Nanobody mutations against a CheW domain protein

The target was a CheW domain protein from Gemmatirosa kalamazoonensis: MLVRVSDDRLALPVRDVLEVLRARDTMPVPGTPPWVRGLLALRGTLVPVADLARRGGIATDVPWLVVVERDGRRAALGVLAIDGVHPVEDGERPPLGHPRDTLPRRASVRLLPREVGTATTAGLPAAADVLDVGALFEELFEGE

The starting nanobody, numbered sequentially along the chain, was: EVQLVESGGGLVQAGGSLRLSCVASGITDFSFLMAWYRQPPGNERDWVATIANGVPRYADSVKGRFTVSRDNAKNTLYLQMNSLEPEDTATYYCWDVLRNIWGQGTLVTVSS

The predicted pose of the binder on its target:
């Protein structure tokens, strides 16, 4: 799944994505960094909300939440846009990086065309970094 | 399976000091985001202090009197409370915000 968090796009592993939501009210926590939005009530559980655009240095509200799960833990990731699910070339490459990057990236992938003779890559990059969900969760749930 | 246990509460005279401790049980470190809250008798829980990646923030009512700190080697969160006032009487709670885990609380009573 491709998402936009700045002038850059990230790939989220589809296997980690539970659902996509429009941004909605969270329970704020006083004294937190702006990129920690608080807690979201989701089907009888509380899920932390991390605003990836603000963590990447963009001072604007995110319209979308992507709920991810890994190793029995859940978080909602705030993003500026969702570009959908795209096929990628087999094999991962080293991360491309970003000049002001504070987001954990573990690899990059090349995007494949979806159909011959369509503008399937119109407005999309040829490659995107893969968000390291494991490293992000380690920071959120283990404090480093 | 992380549990939080507060200690250090008690009865103290106005103008006195106490230091509260919050210890996580097990091997897991505290999350990035830890907080202290207090619940005065018959009232709702009020925010006291937050510490995010070593950066503290305080409610206006406790600024300059209270200090939150974290000792990673001991896996312990502290709240140093100085110049205590009767209005500081409350049950004090430690909160691991990102895990949404609360301690059981420790009672602080400040007498005039």
């Amino acid at each position: 799944m491709l998402v936009r968090v700045s002038d850059d796009r990230l790939a989220l592993p589809v296997r980690d994505v539970l659902e996509v939501l429009r941004a909605r009210d969270t329970m704020p926590v006083p004294g937190t960094p702006p990129w920690v939005r608080g807690l979201l009530a989701l089907r009888g559980t509380l899920v932390p909300v991390a605003d990836l655009a603000r963590r990447g240095g963009i001072a604007t509200d995110v319209p979308w939440l992507v709920v991810v799960e890994r190793d029995g833990r859940r978080a909602a990731l705030g993003v500026l846009a969702i570009d959908g699910v795209h096929p990628v070339e087999d094999g991962e490459r080293p991360p491309l990086g970003h000049p002001r990057d504070t987001l954990p990236r573990r690899a990059s992938v090349r995007l494949l065309p979806r159909e011959v003779g369509t503008a399937t890559t119109a407005g999309l990059p040829a490659a995107a970094d893969v968000l390291d969900v494991g490293a992000l969760f380690e920071e959120l749930f283990e404090g480093e | 399976e992380v549990q939080l246990v507060e200690s250090g509460g008690g009865l103290v005279q106005a103008g006195g000091s106490l230091r509260l401790s919050c210890v996580a049980s097990g091997i897991t470190d505290f999350s990035f985001l830890m907080a202290w809250y207090r619940q005065p008798p018959g009232n709702e829980r009020d925010w006291v202090a937050t510490i995010a990646n070593g950066v503290p923030r305080y409610a206006d009512s406790v600024k300059g009197r209270f200090t939150v700190s974290r000792d990673n080697a001991k896996n312990t969160l502290y709240l140093q409370m100085n110049s205590l006032e009767p209005e500081d009487t409350a049950t004090y709670y430690c909160w691991d915000v990102l895990r949404n885990i609360w301690g059981q609380g420790t009672l602080v009573t400040v007498s005039s």

All structures and binding effects described here were computed, not measured.

Step 1. The starting binder received isoleucine in place of Ala52, proline in place of Asn53 and isoleucine in place of Val97. Predicted affinity decreased sharply, and the design was dropped. Ala52 in CDR2 had rested on target Pro33, Val97 in CDR3 had met target Val29, and Asn53 had no lasting contact. The variant could not be placed reliably on the target, so the cause remained unclear.

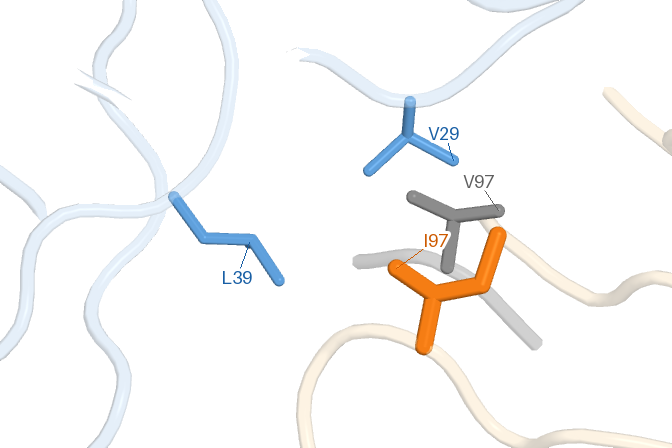
Isoleucine in place of binder Val97 near target Val29 and Leu39, with the old side chain gray, the new one orange and target residues blue. Throughout, dashed lines are the polar contacts of just the one model drawn; only those that persist from model to model count as bonds in the text.

Step 2. Aspartate in place of Ser31, tyrosine in place of Phe32 and valine in place of Thr50 gave a large predicted loss, with no dependable binding pose. In the starting binder, which was retained, Ser31 touched target Phe141 and Phe32 lay against target Pro33 and Trp35. Binder Thr50 hydrogen-bonded to the backbone of target Pro30. Valine has a similar shape but no hydroxyl, which may have contributed.

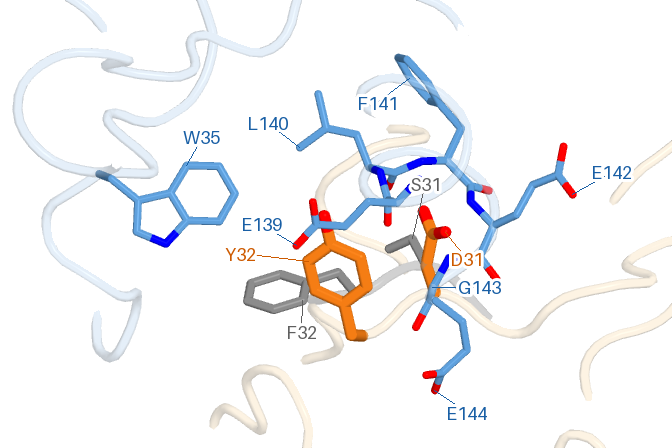
Tyrosine in place of binder Phe32 and aspartate in place of Ser31, laid onto the earlier pose near target Trp35, Phe141 and Glu142.

Step 3. Tryptophan in place of Leu33, proline in place of Asn53 and lysine in place of Arg57 increased predicted affinity. In CDR1, Leu33 had touched only target Thr32. The tryptophan also reached target Val36, Leu39, Pro48 and Leu140 and hydrogen-bonded to the Leu140 backbone, plausibly suiting a hydrophobic patch with one polar anchor. Binder Pro53 met target Pro33 and Leu140, while Lys57 kept the contact with target Gly31. The pose shifted, moving binder Phe32 from target Pro33 and Trp35 to Glu142. All three mutations were carried forward.

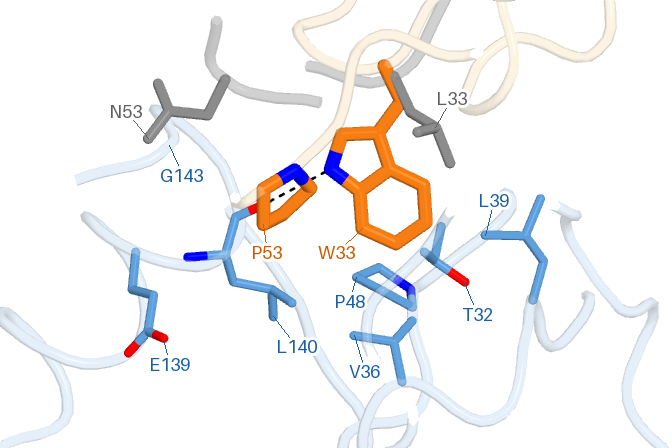
Tryptophan in place of binder Leu33 and proline in place of Asn53, with the old binder laid onto the new pose near target Val36, Leu39 and Leu140.

Step 4. Serine in place of Thr50, isoleucine in place of Pro53 and isoleucine in place of Val97 were together expected to hurt, and were not kept. Binder Ser50 preserved the hydrogen bond to target Pro30 but lost the packing against Gly31, perhaps for lack of threonine's methyl group. Binder Ile53 added target Val36 to its contacts while giving up proline's rigidity. Binder position 97 still touched target Val29.

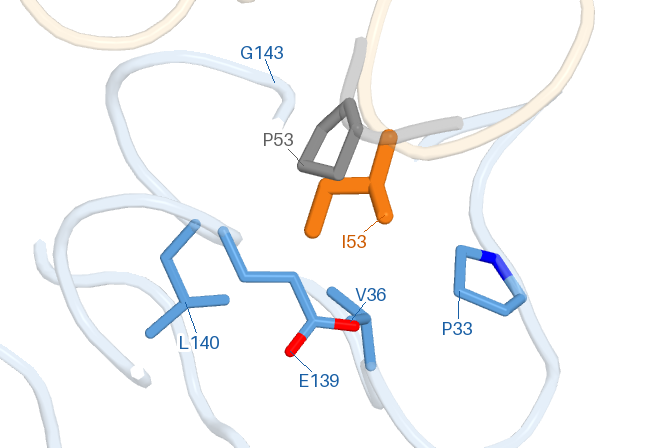
Isoleucine in place of binder Pro53, near target Pro33, Val36 and Leu140.

Step 5. With tyrosine in place of Phe32, phenylalanine in place of Leu98 and serine in place of Asn100, the predicted effect was negative. The contacts did not explain it. Binder Tyr32 gained a backbone hydrogen bond with target Phe141, Phe98 spread from target Phe141 onto Leu39, Pro48 and Leu140, and Ser100 still met target Leu46. Despite this broader interface, the step 3 binder stayed ahead.

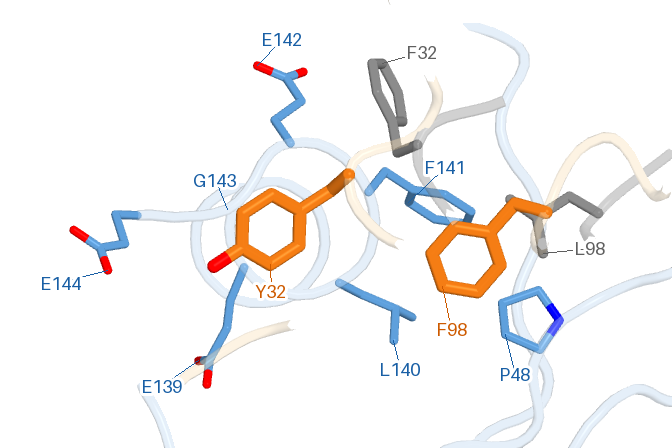
Tyrosine in place of binder Phe32 and phenylalanine in place of Leu98, near target Pro48, Leu140, Phe141 and Glu142.

Step 6. Alanine in place of Phe32, lysine in place of Val55 and isoleucine in place of Val97 were computed to be favorable. Binder Ala32 traded its predecessor's packing on target Phe141 for a backbone-to-backbone hydrogen bond, so a ring seemed dispensable there. Binder Lys55 reached target Glu144, where valine had no stable partner, and Ile97 stayed on target Val29. Binder Trp33 gained target Phe141 and Pro53 gained target Thr32 and Val36, although Asn100 largely left target Leu46. This became the best design so far.

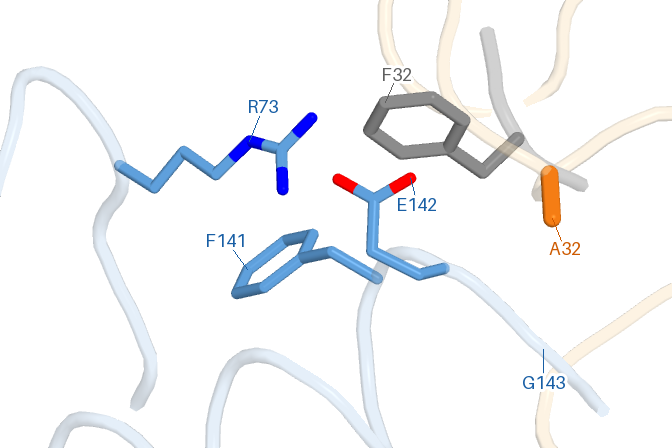
Alanine in place of binder Phe32, near target Arg73, Phe141 and Glu142.

Step 7. Next came leucine in place of Phe30, tyrosine in place of Lys55 and lysine in place of Arg99. The predicted loss was large, and the set was discarded. Binder positions 30 and 99 had no persistent contacts before or after, while Tyr55 gave up target Glu144 without finding another partner. Binder Trp33 also lost target Phe141, and Pro53 moved from target Thr32 and Pro33 toward Glu139, suggesting that CDR2 sat differently.

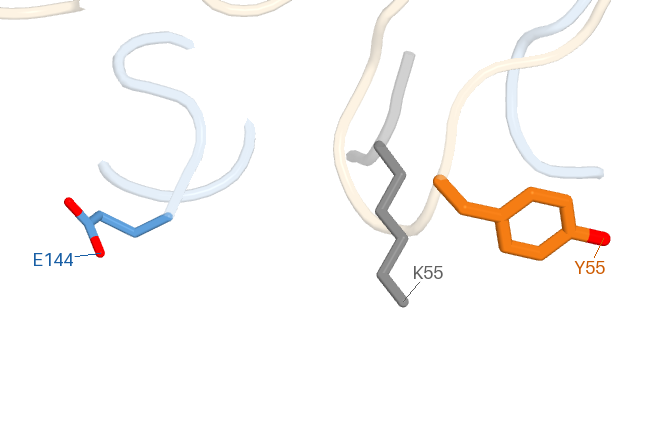
Tyrosine in place of binder Lys55, near target Glu144.

Step 8. Predicted affinity decreased with serine in place of Asp29, serine in place of Gly54 and tyrosine in place of Lys55, so the step 6 design stood. Binder Asp29 had formed a salt bridge with target Arg73, which neutral serine could not maintain. Binder Ser54 only grazed target Pro33, and Tyr55 again lacked a partner. The missing charge pair was a plausible cost, though binder Trp33 and Pro53 also shed the same contacts as in step 7.

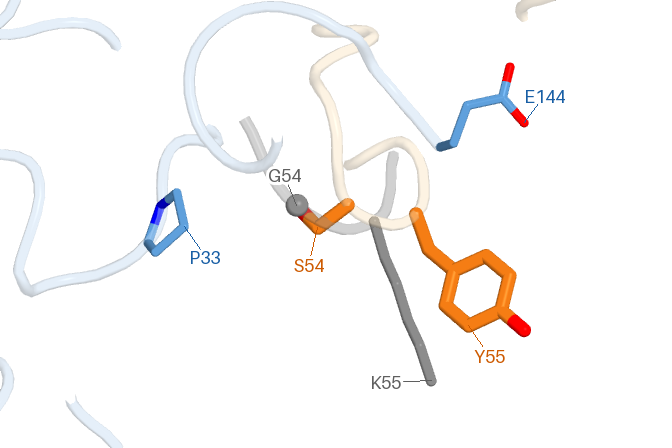
Serine in place of binder Gly54 and tyrosine in place of Lys55, near target Pro33 and Glu144.

Step 9. Asparagine in place of Asp29, tyrosine in place of Gly54 and aspartate in place of Lys57 were expected to hurt badly, and were set aside. Binder Asn29, similar in shape but uncharged, lost the salt bridge to target Arg73. Binder Asp57 still touched target Gly31. Binder Tyr54 gained packing on target Pro33, Trp35 and Glu139 and a hydrogen bond to the Glu139 backbone, but Trp33 lost target Leu39 and Phe141. The new ring may have gained its contacts at the tryptophan's expense.

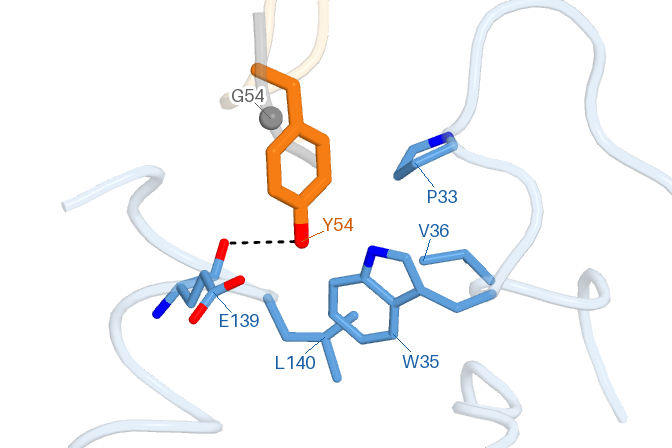
Tyrosine in place of binder Gly54, near target Pro33, Trp35 and Glu139.

Step 10. Threonine in place of Ser31, serine in place of Ala32 and serine in place of Gly54 produced a predicted loss and were not adopted. Binder positions 31 and 54 only brushed the target in either form. Binder Ser32, however, lost the backbone hydrogen bond with target Phe141 and the contact with Glu142, and framework Arg70 lost its salt bridge to that same target glutamate. These small substitutions apparently loosened the hold on the target's C-terminal end.

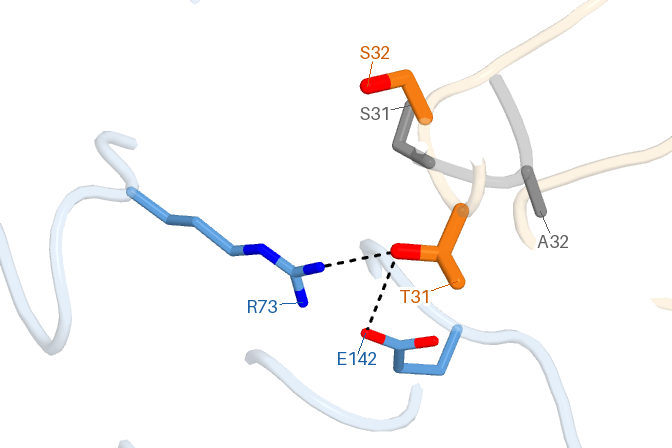
Serine in place of binder Ala32 and threonine in place of Ser31, with the old binder laid onto the new pose near target Arg73 and Glu142.

Step 11. Arginine in place of Ser31, alanine in place of Gly54 and valine in place of Ile97 were computed to be unfavorable, leaving the best design so far unchanged. Binder Arg31 formed a salt bridge with target Glu142, Ala54 met target Pro33, and Val97 kept target Val29. Meanwhile, binder Ala32 lost its hold on target Phe141 and Glu142, and Trp33 lost target Phe141. The new charge pair seemingly did not make up for those changes.

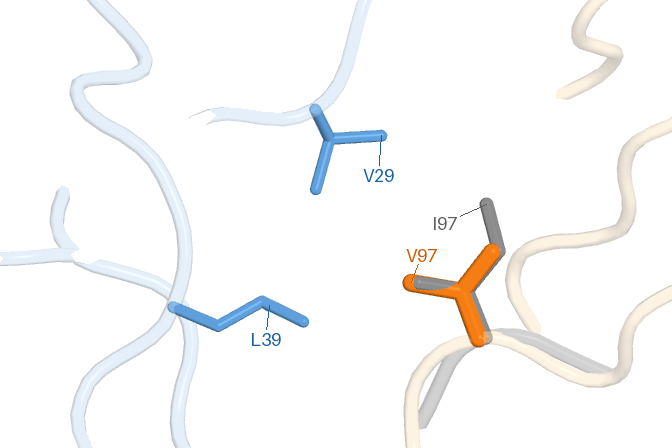
Valine in place of binder Ile97, near target Val29 and Leu39.

Step 12. For tyrosine in place of Trp33, serine in place of Gly54 and glycine in place of Asn100, the predicted effect was strongly negative. No reliable pose emerged, and the mutations were dropped. Binder Gly54 and Asn100 had been marginal contacts, whereas Trp33 had spanned target Thr32, Val36, Leu39, Pro48 and Phe141. Tyrosine's smaller ring and differently placed donor probably could not reproduce both that packing and the hydrogen bond to target Leu140.

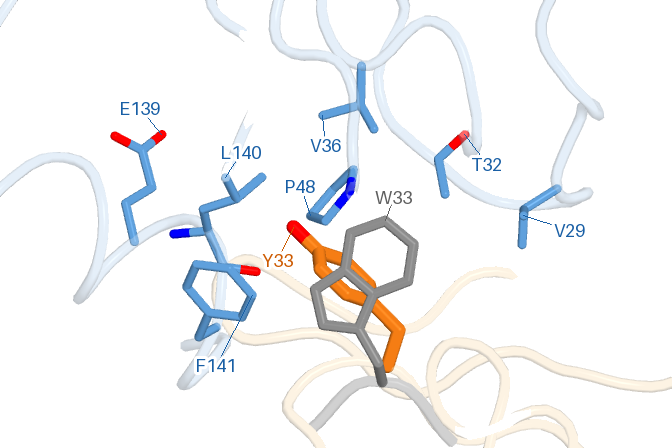
Tyrosine in place of binder Trp33, laid onto the earlier pose near target Val36, Pro48 and Leu140.

Step 13. Isoleucine in place of Ala52, tyrosine in place of Lys55 and threonine in place of Pro56 gave a predicted gain, and all three were kept. Binder Ile52 packed against target Pro33, and Tyr55 left target Glu144 for Thr32 and Pro33, giving that proline two largely nonpolar partners. Binder Thr56 made no lasting contact, but removing proline may have let the loop position the tyrosine, which had no partner in steps 7 and 8. Binder Pro53 gained target Phe141 and Glu142, while Ala32 exchanged its hydrogen bond with target Phe141 for packing.

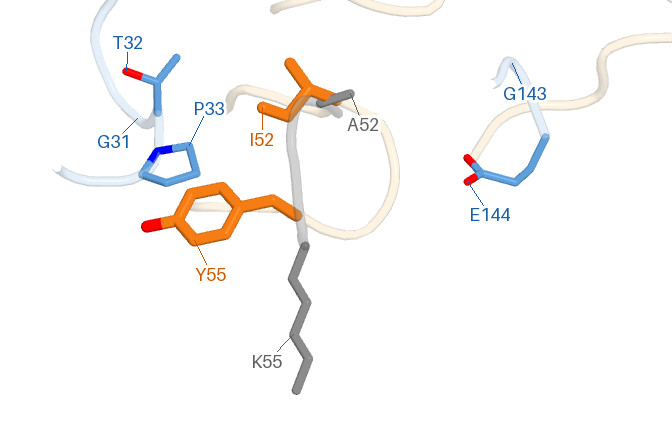
Tyrosine in place of binder Lys55 and isoleucine in place of Ala52, near target Thr32, Pro33 and Glu144.

Step 14. Glycine in place of Thr28, leucine in place of Phe30 and lysine in place of Arg99 left predicted affinity about the same, and the step 13 design was retained. None of these binder positions engaged the target consistently before or after, which fit the neutral result. The last two mutations had also been part of step 7, so they were not harmful in every setting.

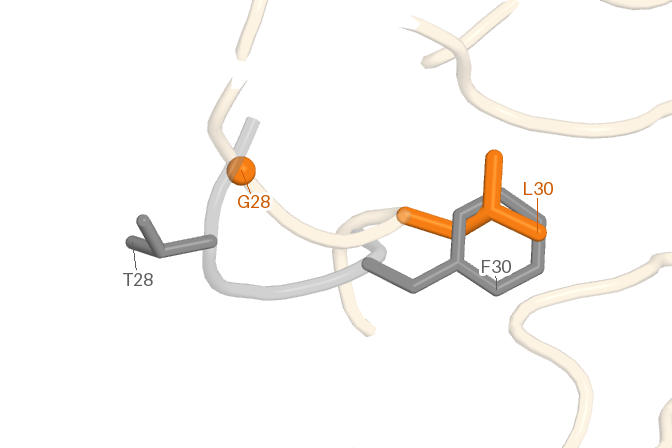
Leucine in place of binder Phe30 and glycine in place of Thr28, with no target residue close enough to draw.

Step 15. Phenylalanine in place of Trp33, valine in place of Tyr55 and arginine in place of Lys57 decreased predicted affinity steeply and were not carried forward. The variant had no trustworthy pose, so any explanation was tentative. Phenylalanine lacks the ring NH that tryptophan could offer the backbone of target Leu140, and valine would cover less of target Thr32 and Pro33. Arginine at binder position 57 had already touched target Gly31 in the starting design, making it a less obvious suspect.

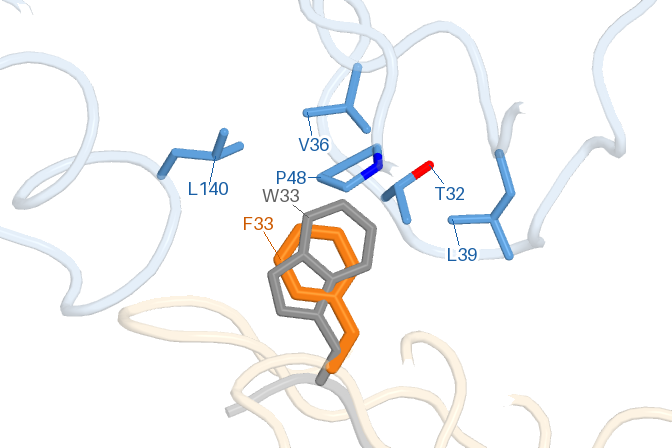
Phenylalanine in place of binder Trp33, near target Val36, Leu39, Pro48 and Leu140.

Step 16. Tyrosine in place of Ala32, arginine in place of Gly54 and arginine in place of Lys57 were computed to be roughly neutral, so the best design so far stayed. Binder Tyr32 extended from target Phe141 to Glu142 and Gly143, Arg54 formed a new salt bridge with target Glu138, and Arg57 remained on target Gly31. The extra contacts brought no net predicted benefit, perhaps because exposed polar groups interact nearly as well with water.

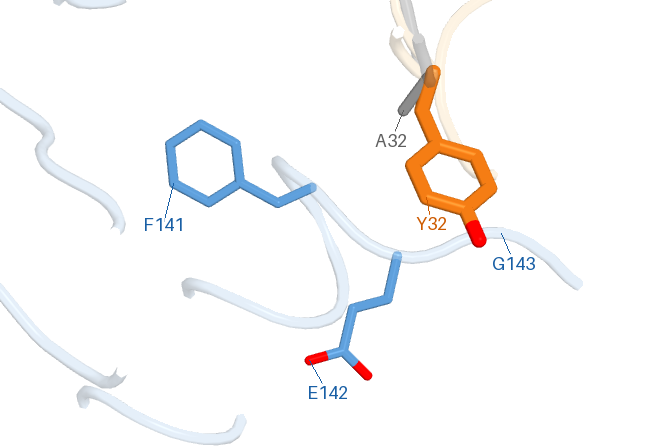
Tyrosine in place of binder Ala32, near target Phe141, Glu142 and Gly143.

Step 17. Tyrosine in place of Gly54, lysine in place of Tyr55 and isoleucine in place of Leu98 led to a large predicted loss and were discarded. The pose became too uncertain to assign new contacts. The mutations removed the binder ring that had covered target Thr32 and Pro33, added bulk at a glycine that had no stable contact, and reshaped the CDR3 side chain against target Phe141. Any of these could have contributed.

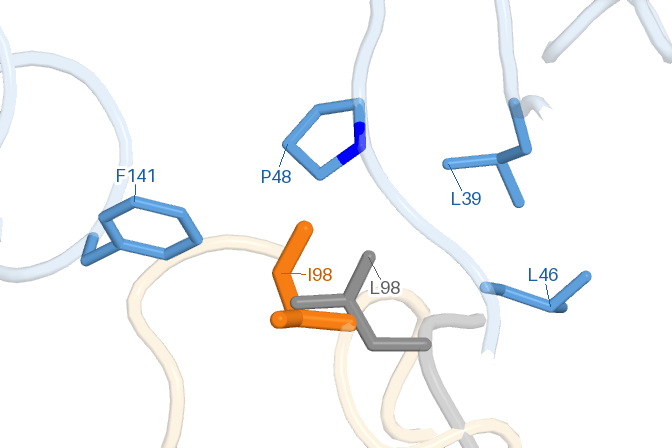
Isoleucine in place of binder Leu98, near target Leu39, Pro48 and Phe141.

The best design overall came from step 13, combining the mutations of steps 3, 6 and 13. Its predicted gain over the start was large, and its modelled interface was moderately confident.

Its sequence was: EVQLVESGGGLVQAGGSLRLSCVASGITDFSAWMAWYRQPPGNERDWVATIIPGYTKYADSVKGRFTVSRDNAKNTLYLQMNSLEPEDTATYYCWDILRNIWGQGTLVTVSS

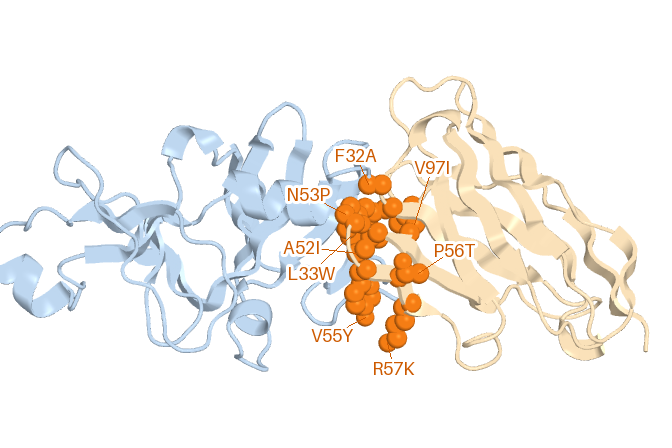
The final complex, with the target pale blue, the binder pale orange and side chains that differ from the start as orange spheres.

Because mutations always came in sets, preferences at single positions remained inferences. The predictions favored tryptophan at binder position 33, covering target Val36, Leu39 and Pro48 and hydrogen-bonding to the Leu140 backbone. Along the target loop from Pro30 to Pro33, they favored binder Thr50 for its hydroxyl and methyl, framework Trp47, and the nonpolar surfaces of Ile52 and Tyr55 in the presence of Thr56. Binder Pro53, Ala32 and Leu98 gathered around target Phe141, Ile97 supplied aliphatic packing on target Val29 and Leu39, and Asp29 offered a negative charge to target Arg73. Lysine or arginine appeared acceptable at binder position 57, and positions 28, 30 and 99 seemed tolerant.

The predictions argued against smaller rings at binder position 33, replacing Thr50 or Leu98, and neutralizing Asp29. No set that replaced binder Gly54 gave a predicted gain, nor did those that added salt bridges to target Glu138 or Glu142. What they favored was close nonpolar packing secured by hydrogen bonds to the target's backbone.